Student: The target is an IS5 family transposase from Enterobacteriaceae, possibly just one domain of it. Its sequence is: TRGEIAHLVIDSTGLKVFGEGEWKVRKHGKERRRIWRKLHLAVDSNTHEVVCADLSLNNVTDSEAFPGLIRQTHRKIRAAAADGAYDTRLCHDELSRKKISALIPPRKGAGYWPGEYADRNRAVANQRLSGSNARWK

The starting minibinder has 73 residues: DKFLKAFRKAAKEDAEEVKESGDEVDVDEAIKDMAKQFAKLEKKYSKNGGDDDEEEEYFRNIAKEVFKEILGI

In silico complex, binder last:
């Protein structure tokens, strides 16, 4: 049986599928002919297992892809870590619904959110007190 | 393997775009670039990667089969 995932790392990376020298009519403005993609990954940081993987067009934001990505697994997850691109209500709501602890640094200049975001708002307050430190790492 | 599944999906989508575009594309170079990128990503995230050349060749062969099927070459 598959065990619980203690620490899942969420990340994305851009892909150049045709390479730089194979840009097609890119100066003619047909954006869907561009070869950029995003690979979205969820990795168990303890085992290094790639638990989830999804591919999207470049215009899909990291946070928009996150709910569909995490739903690829039904394993219990204790905590999920990601960079500030995932500091959105969409991502925090999805993690909260799944009872996953969110380890996401607030974006610089982040405001407080009304509602049930106490942990996230505490992170915002801590970030403001620390000034220029990137403490989430 | 979710990573391999994502790679096959990327190769399929690229081959279909090449077919639909009608543009001349250096297929061998596209396959090489795709395989190199994924071999690096697998090593970075999985830490199960072997020799970089072996991983790249593995992905290259898979992409060749996908491109052959989609493009009819």
């Amino acid at each position: 049986t598959r065990g619980e995932i203690a620490h899942l790392v969420i990340d994305s990376t851009g892909l150049k599928v045709f390479g730089e020298g194979e840009w097609k009519v890119r100066k003619h403005g047909k954006e869907r002919r561009r070869i950029w993609r995003k690979l979205h990954l969820a990795v168990d940081s303890n085992t290094h297992e790639v638990v989830c993987a999804d591919l999207s067009l470049n215009n899909v934001t990291d946070s928009e892809a996150f709910p569909g990505l995490i739903r690829q697994t039904h394993r219990k997850i204790r905590a999920a870590a990601a960079d500030g691109a995932y500091d959105t209500r969409l991502c925090h709501d999805e993690l909260s619904r799944k009872k996953i602890s969110a380890l996401i640094p607030p974006r610089k200049g982040a405001g407080y959110w009304p509602g049930e975001y106490a942990d996230r708002n505490r992170a915002v307050a801590n970030q403001r007190l620390s000034g220029s430190n990137a403490r989430w790492k | 393997d979710k990573f391999l599944k994502a790679f096959r999906k990327a190769a399929k989508e690229d081959a279909e775009e090449v077919k639909e575009s009608g543009d001349e594309v250096d297929v061998d170079e596209a396959i090489k670039d795709m395989a190199k990128q994924f071999a690096k990503l697998e090593k970075k995230y999985s830490k199960n990667g072997g020799d970089d050349d072996e991983e790249e060749e593995y992905f290259r062969n898979i992409a060749k089969e996908v491109f052959k099927e989609i493009l009819g070459i």

What site does it cover?

Tutor: Mostly strands and loops, where the target's hydrophobic L15, F18, L39, L41, V43, V50 and L55 are joined by the charged D11, R37 and D54. The binder meets them mainly with helices 1 and 2. Every structure and binding outcome we discuss is computed, not measured.

Student: Call the best design at any point the parent sequence. Does the binder substitution A6D improve on it?

Tutor: No, predicted binding declines. In helix 1, A6 lightly touches the target's L39 and A53. With aspartate, the binder cannot be placed reliably, perhaps because a charge is costly beside those nonpolar side chains.

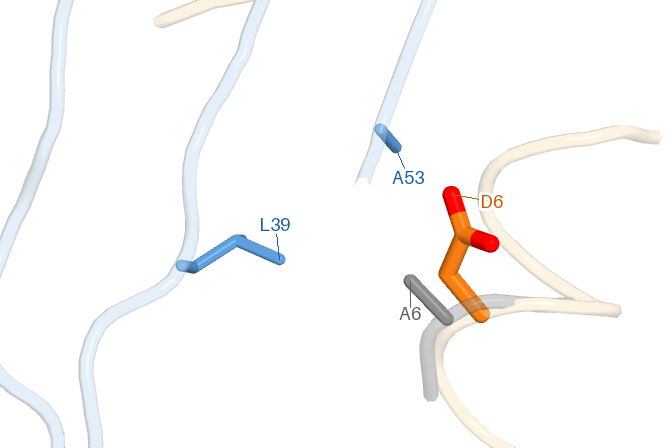
A6D laid onto the parent's pose, with the old side chain gray, the new one orange, and target L39 and A53 blue. Here and below, any dashes link polar atoms that lie close in one sampled model; the description keeps to bonds found in a majority of the models.

Student: Does A6E with Q37R disrupt association with the target?

Tutor: Yes, modelled association is disrupted, and no clear binding arrangement emerges. Position 6 again takes a charge, while helix 2 gives up Q37, which lies against target L15 and hydrogen-bonds to the backbone of target K16. Either substitution could be responsible.

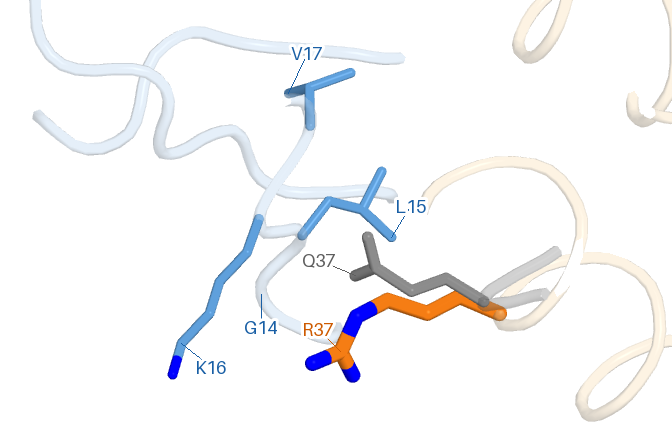
Q37R laid onto the parent's pose, with target G14, L15, K16 and V17.

Student: Is the F3Q design worth pursuing?

Tutor: No, it is predicted to bind worse. F3, in helix 1, rests on target L41 and V50. With glutamine the binder's position is uncertain, which suggests that a polar amide is a poor replacement for the ring on this greasy patch.

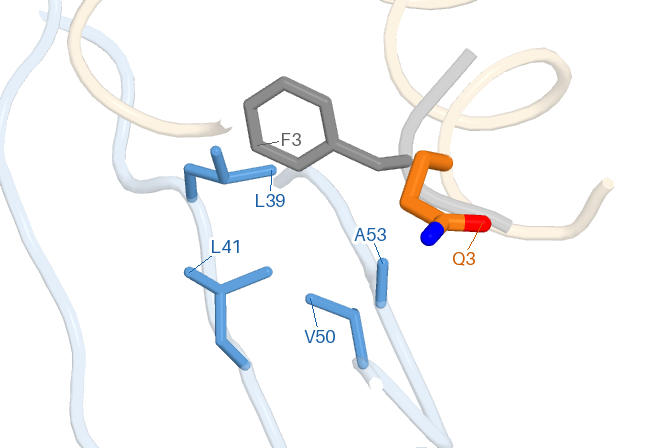
F3Q with target L39, L41, V50 and A53.

Student: Does Y45M improve binding over the parent sequence?

Tutor: No, computed binding declines. Y45, in helix 2, hydrogen-bonds to target D11 and nestles against that residue and target L41 and V43. Methionine has neither ring nor hydroxyl, but this complex is too uncertain to show which loss matters.

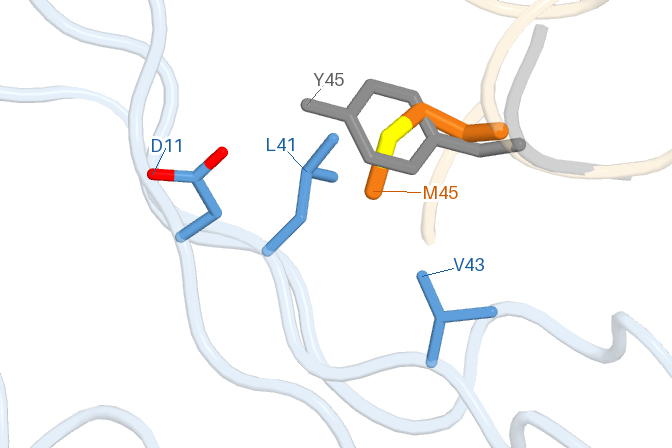
Y45M with target D11, L41 and V43.

Student: Does Y45H disrupt association?

Tutor: Yes, in the prediction it does, leaving no dependable placement. Histidine has a ring and can form hydrogen bonds, but it is shorter and more polar, so it may not reproduce tyrosine's fit in this parent sequence.

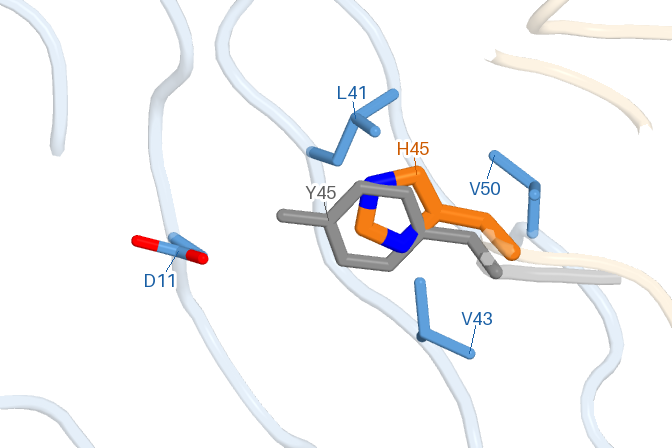
Y45H with target D11, L41, V43 and V50.

Student: Is E13D with Y45P worth pursuing?

Tutor: No, it is expected to bind worse, and its docking is unresolved. E13, in helix 1, forms a salt bridge with target R37, which the shorter aspartate might struggle to reach. Proline removes the tyrosine side chain and may distort helix 2. The two effects cannot be separated.

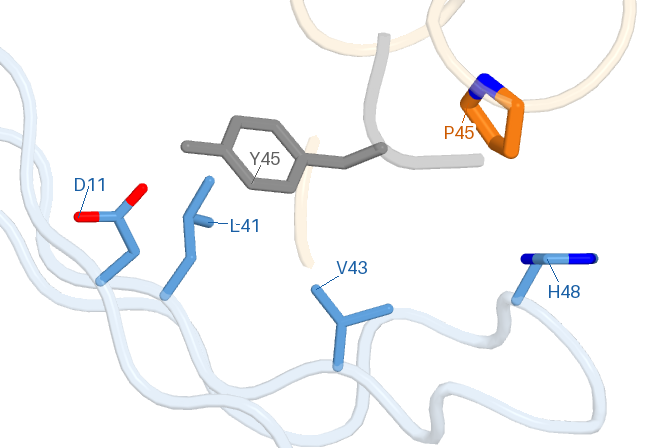
Y45P laid onto the parent's pose, with target D11, L41, V43 and H48.

Student: Does A30F with Y45L bind better than the parent sequence?

Tutor: No, predicted binding falls. A30, in helix 2, sits against target F18, where phenylalanine could be crowded, and leucine cannot make Y45's hydrogen bond to target D11. Without a trustworthy complex, both explanations are tentative. The starting design remains the parent sequence.

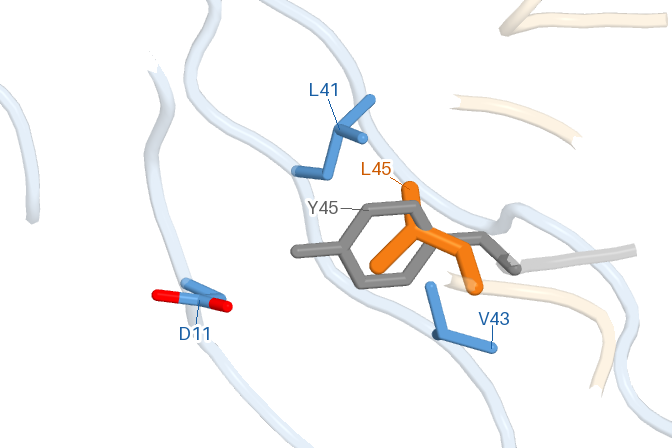
Y45L with target D11, L41 and V43.

Student: Does D23Q with M34L disrupt association?

Tutor: No, association is predicted to strengthen, and both substitutions are carried forward. In a binder loop, D23 grazes target K24 and V25, whereas Q23 grazes target W23 and R32. Position 34, in helix 2, has no consistent target contact with either side chain. Meanwhile, binder E17 loses its salt bridge to target R37, and binder A30 its contact with target F18. These contacts don't explain the gain. Leucine might steady the binder's own fold, but neither substitution is tried alone.

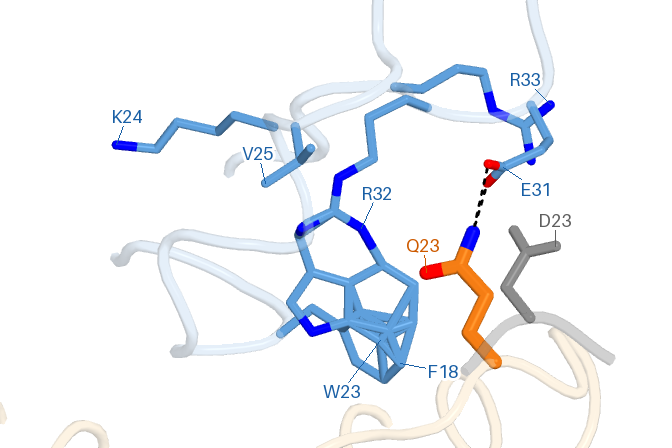
D23Q with target F18, W23, K24, V25, E31, R32 and R33.

Student: Is Q37E with Y45F worth pursuing on this new parent sequence?

Tutor: No, its predicted binding is far worse, with no reliable placement. Q37 lies against target L15 and K16 and hydrogen-bonds to the latter's backbone. Glutamate adds a charge and cannot donate a hydrogen bond as the amide can, while phenylalanine lacks Y45's hydroxyl for target D11. Disturbing both polar links together may explain the large drop.

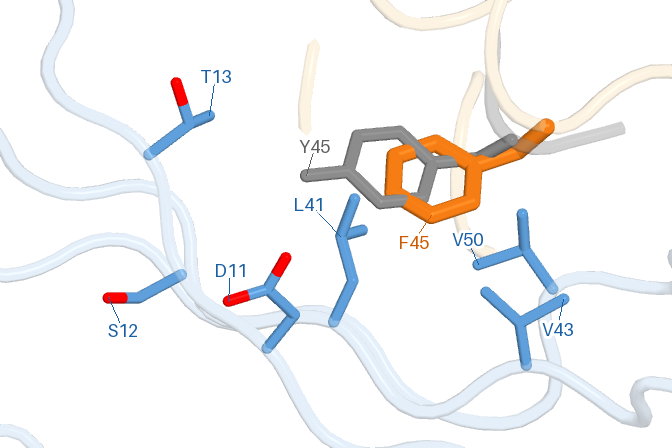
Y45F with target D11, S12, T13, L41, V43 and V50.

Student: Does A6V with D14T improve on the parent sequence?

Tutor: Yes, modelled binding improves, and this design becomes the parent sequence. A6 only brushes target L39, A53 and L55, whereas V6 fits against all of them and target D54. Also in helix 1, D14 contacts target F18 and hydrogen-bonds to its backbone, while T14 merely skims target V17 and F18. Binder K2 loses a hydrogen bond to the backbone of target Q72, and binder F3 its contact with target L41. Valine filling a hydrophobic space is a plausible source of the gain, though D14T may contribute.

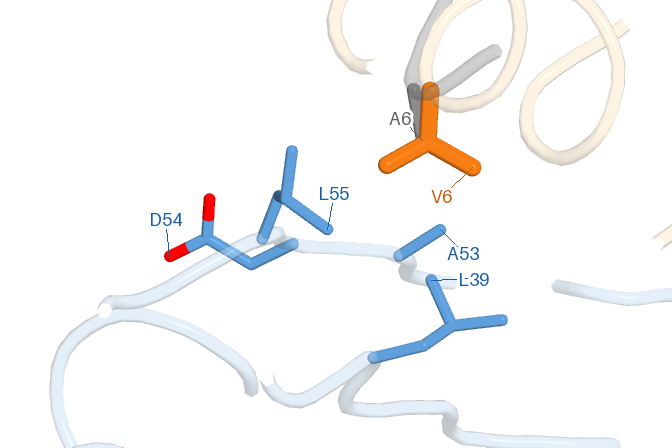
A6V with target L39, A53, D54 and L55.

Student: Does F38E disrupt association?

Tutor: Yes, computed association is disrupted. F38, in helix 2, presses against target L15 and L39, while glutamate keeps no lasting contact with the target. Binder F3 regains target L41, but that apparently cannot make up for taking the ring away from two leucines.

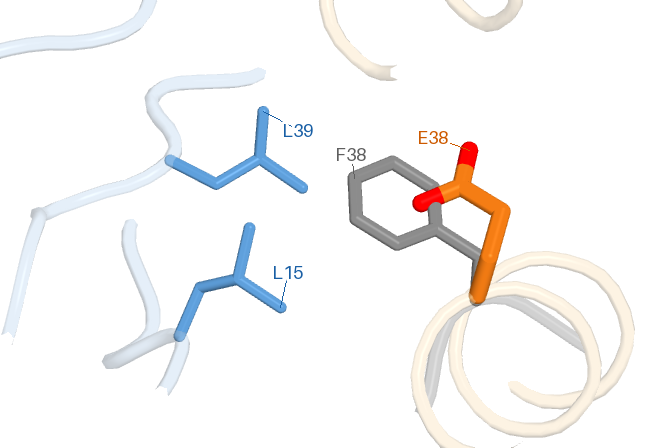
F38E with target L15 and L39.

Student: Is L41I in the binder worth pursuing?

Tutor: Yes, it is predicted to bind better, so it joins the parent sequence. In helix 2, the leucine contacts target T13. Isoleucine keeps that contact and adds target L39, while binder F3 recovers its contact with target L41. The two side chains are the same size, so the benefit probably comes from shape, since isoleucine branches closer to the backbone.

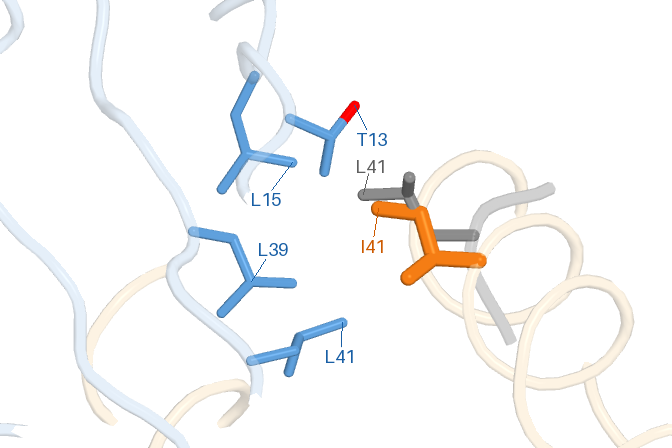
Binder L41I with target T13, L15, L39 and L41.

Student: Does S46P improve binding over that design?

Tutor: No, expected binding declines. Serine and proline at this helix 2 position both make only glancing contact with target H48, but the neighbouring binder Y45 loses its hydrogen bond and packing with target D11. Proline lacks the backbone NH that a helix uses, so it may distort this whole stretch.

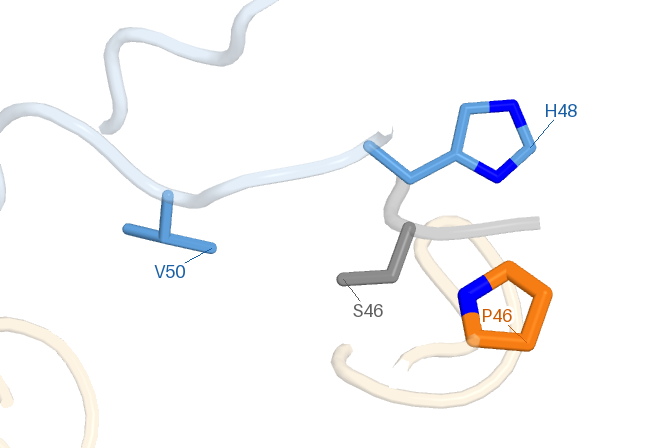
S46P with target H48 and V50.

Student: Does A10S with E24D disrupt association?

Tutor: Yes, association is predicted to weaken. Position 10, in helix 1, just reaches target L55 before and after, and loop position 24 has no persistent target contact either way, so the contacts leave this unexplained. Serine is more polar and less helix-favoring than alanine, but E24D could also matter.

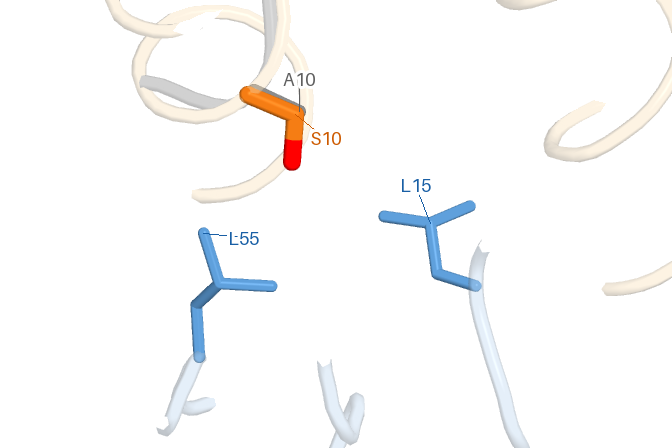
A10S with target L15 and L55.

Student: Is Y45L with E57A worth pursuing?

Tutor: Not for binding, which is predicted to be about the same, so the parent sequence stays. L45 keeps tyrosine's contacts with target L41 and V43, loses target D11, and makes a backbone hydrogen bond to target H48. Position 57, in helix 3, has no regular target contact in either form.

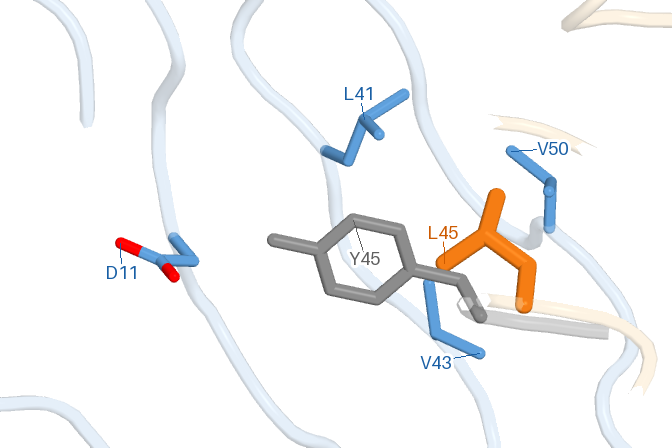
Y45L with target D11, L41, V43 and V50.

Student: Does Y45E improve on the parent sequence?

Tutor: No, computed binding is on a par, and the substitution is not kept. Of tyrosine's partners, glutamate retains only target L41, while binder A10 settles against target L55. Since replacing Y45 hurts the earlier designs, the improved interface may depend less on it.

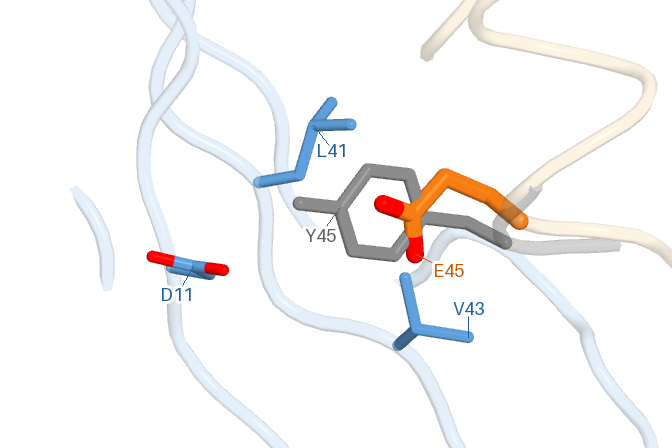
Y45E with target D11, L41 and V43.

Student: Which design is best overall?

Tutor: The one carrying A6V, D14T, D23Q, M34L and L41I. It is predicted to bind far better than the starting design, with a confidently modelled interface. Its sequence is: DKFLKVFRKAAKETAEEVKESGQEVDVDEAIKDLAKQFAKIEKKYSKNGGDDDEEEEYFRNIAKEVFKEILGI

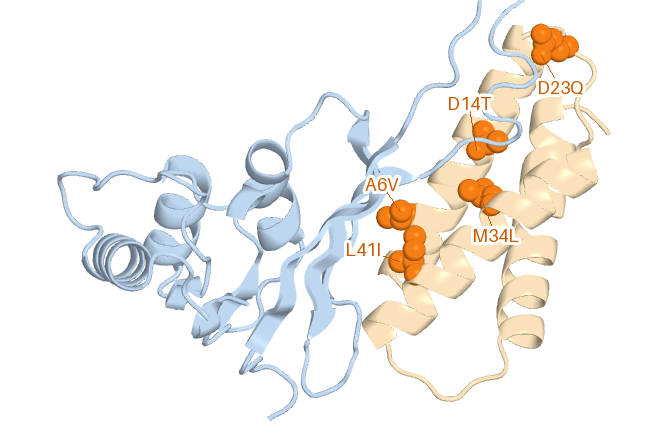
The whole final complex, with the target pale blue, the binder pale orange, and side chains that differ from the start as orange spheres.

Student: What does this target want from a binder?

Tutor: The predictions favor well-fitted hydrophobic side chains over its strands. On helix 1, aromatic F3 covers target L41 and V50, and compact V6 meets target L39, A53, D54 and L55. On helix 2, aromatic F38 covers target L15 and L39, and branched I41 spans target T13 and L39.

Around that core, the best design has acidic E13 and E17 pairing with target R37, and Q37 hydrogen-bonding to the backbone of target K16, although none of these is substituted alone. Tyrosine at binder position 45 reaches target D11 and is the safest choice there, but the best design tolerates glutamate, or leucine alongside E57A.

The predictions argue against polar or charged replacements for the binder's F3 and F38, negative charge at its position 6, and proline at its positions 45 and 46 in helix 2.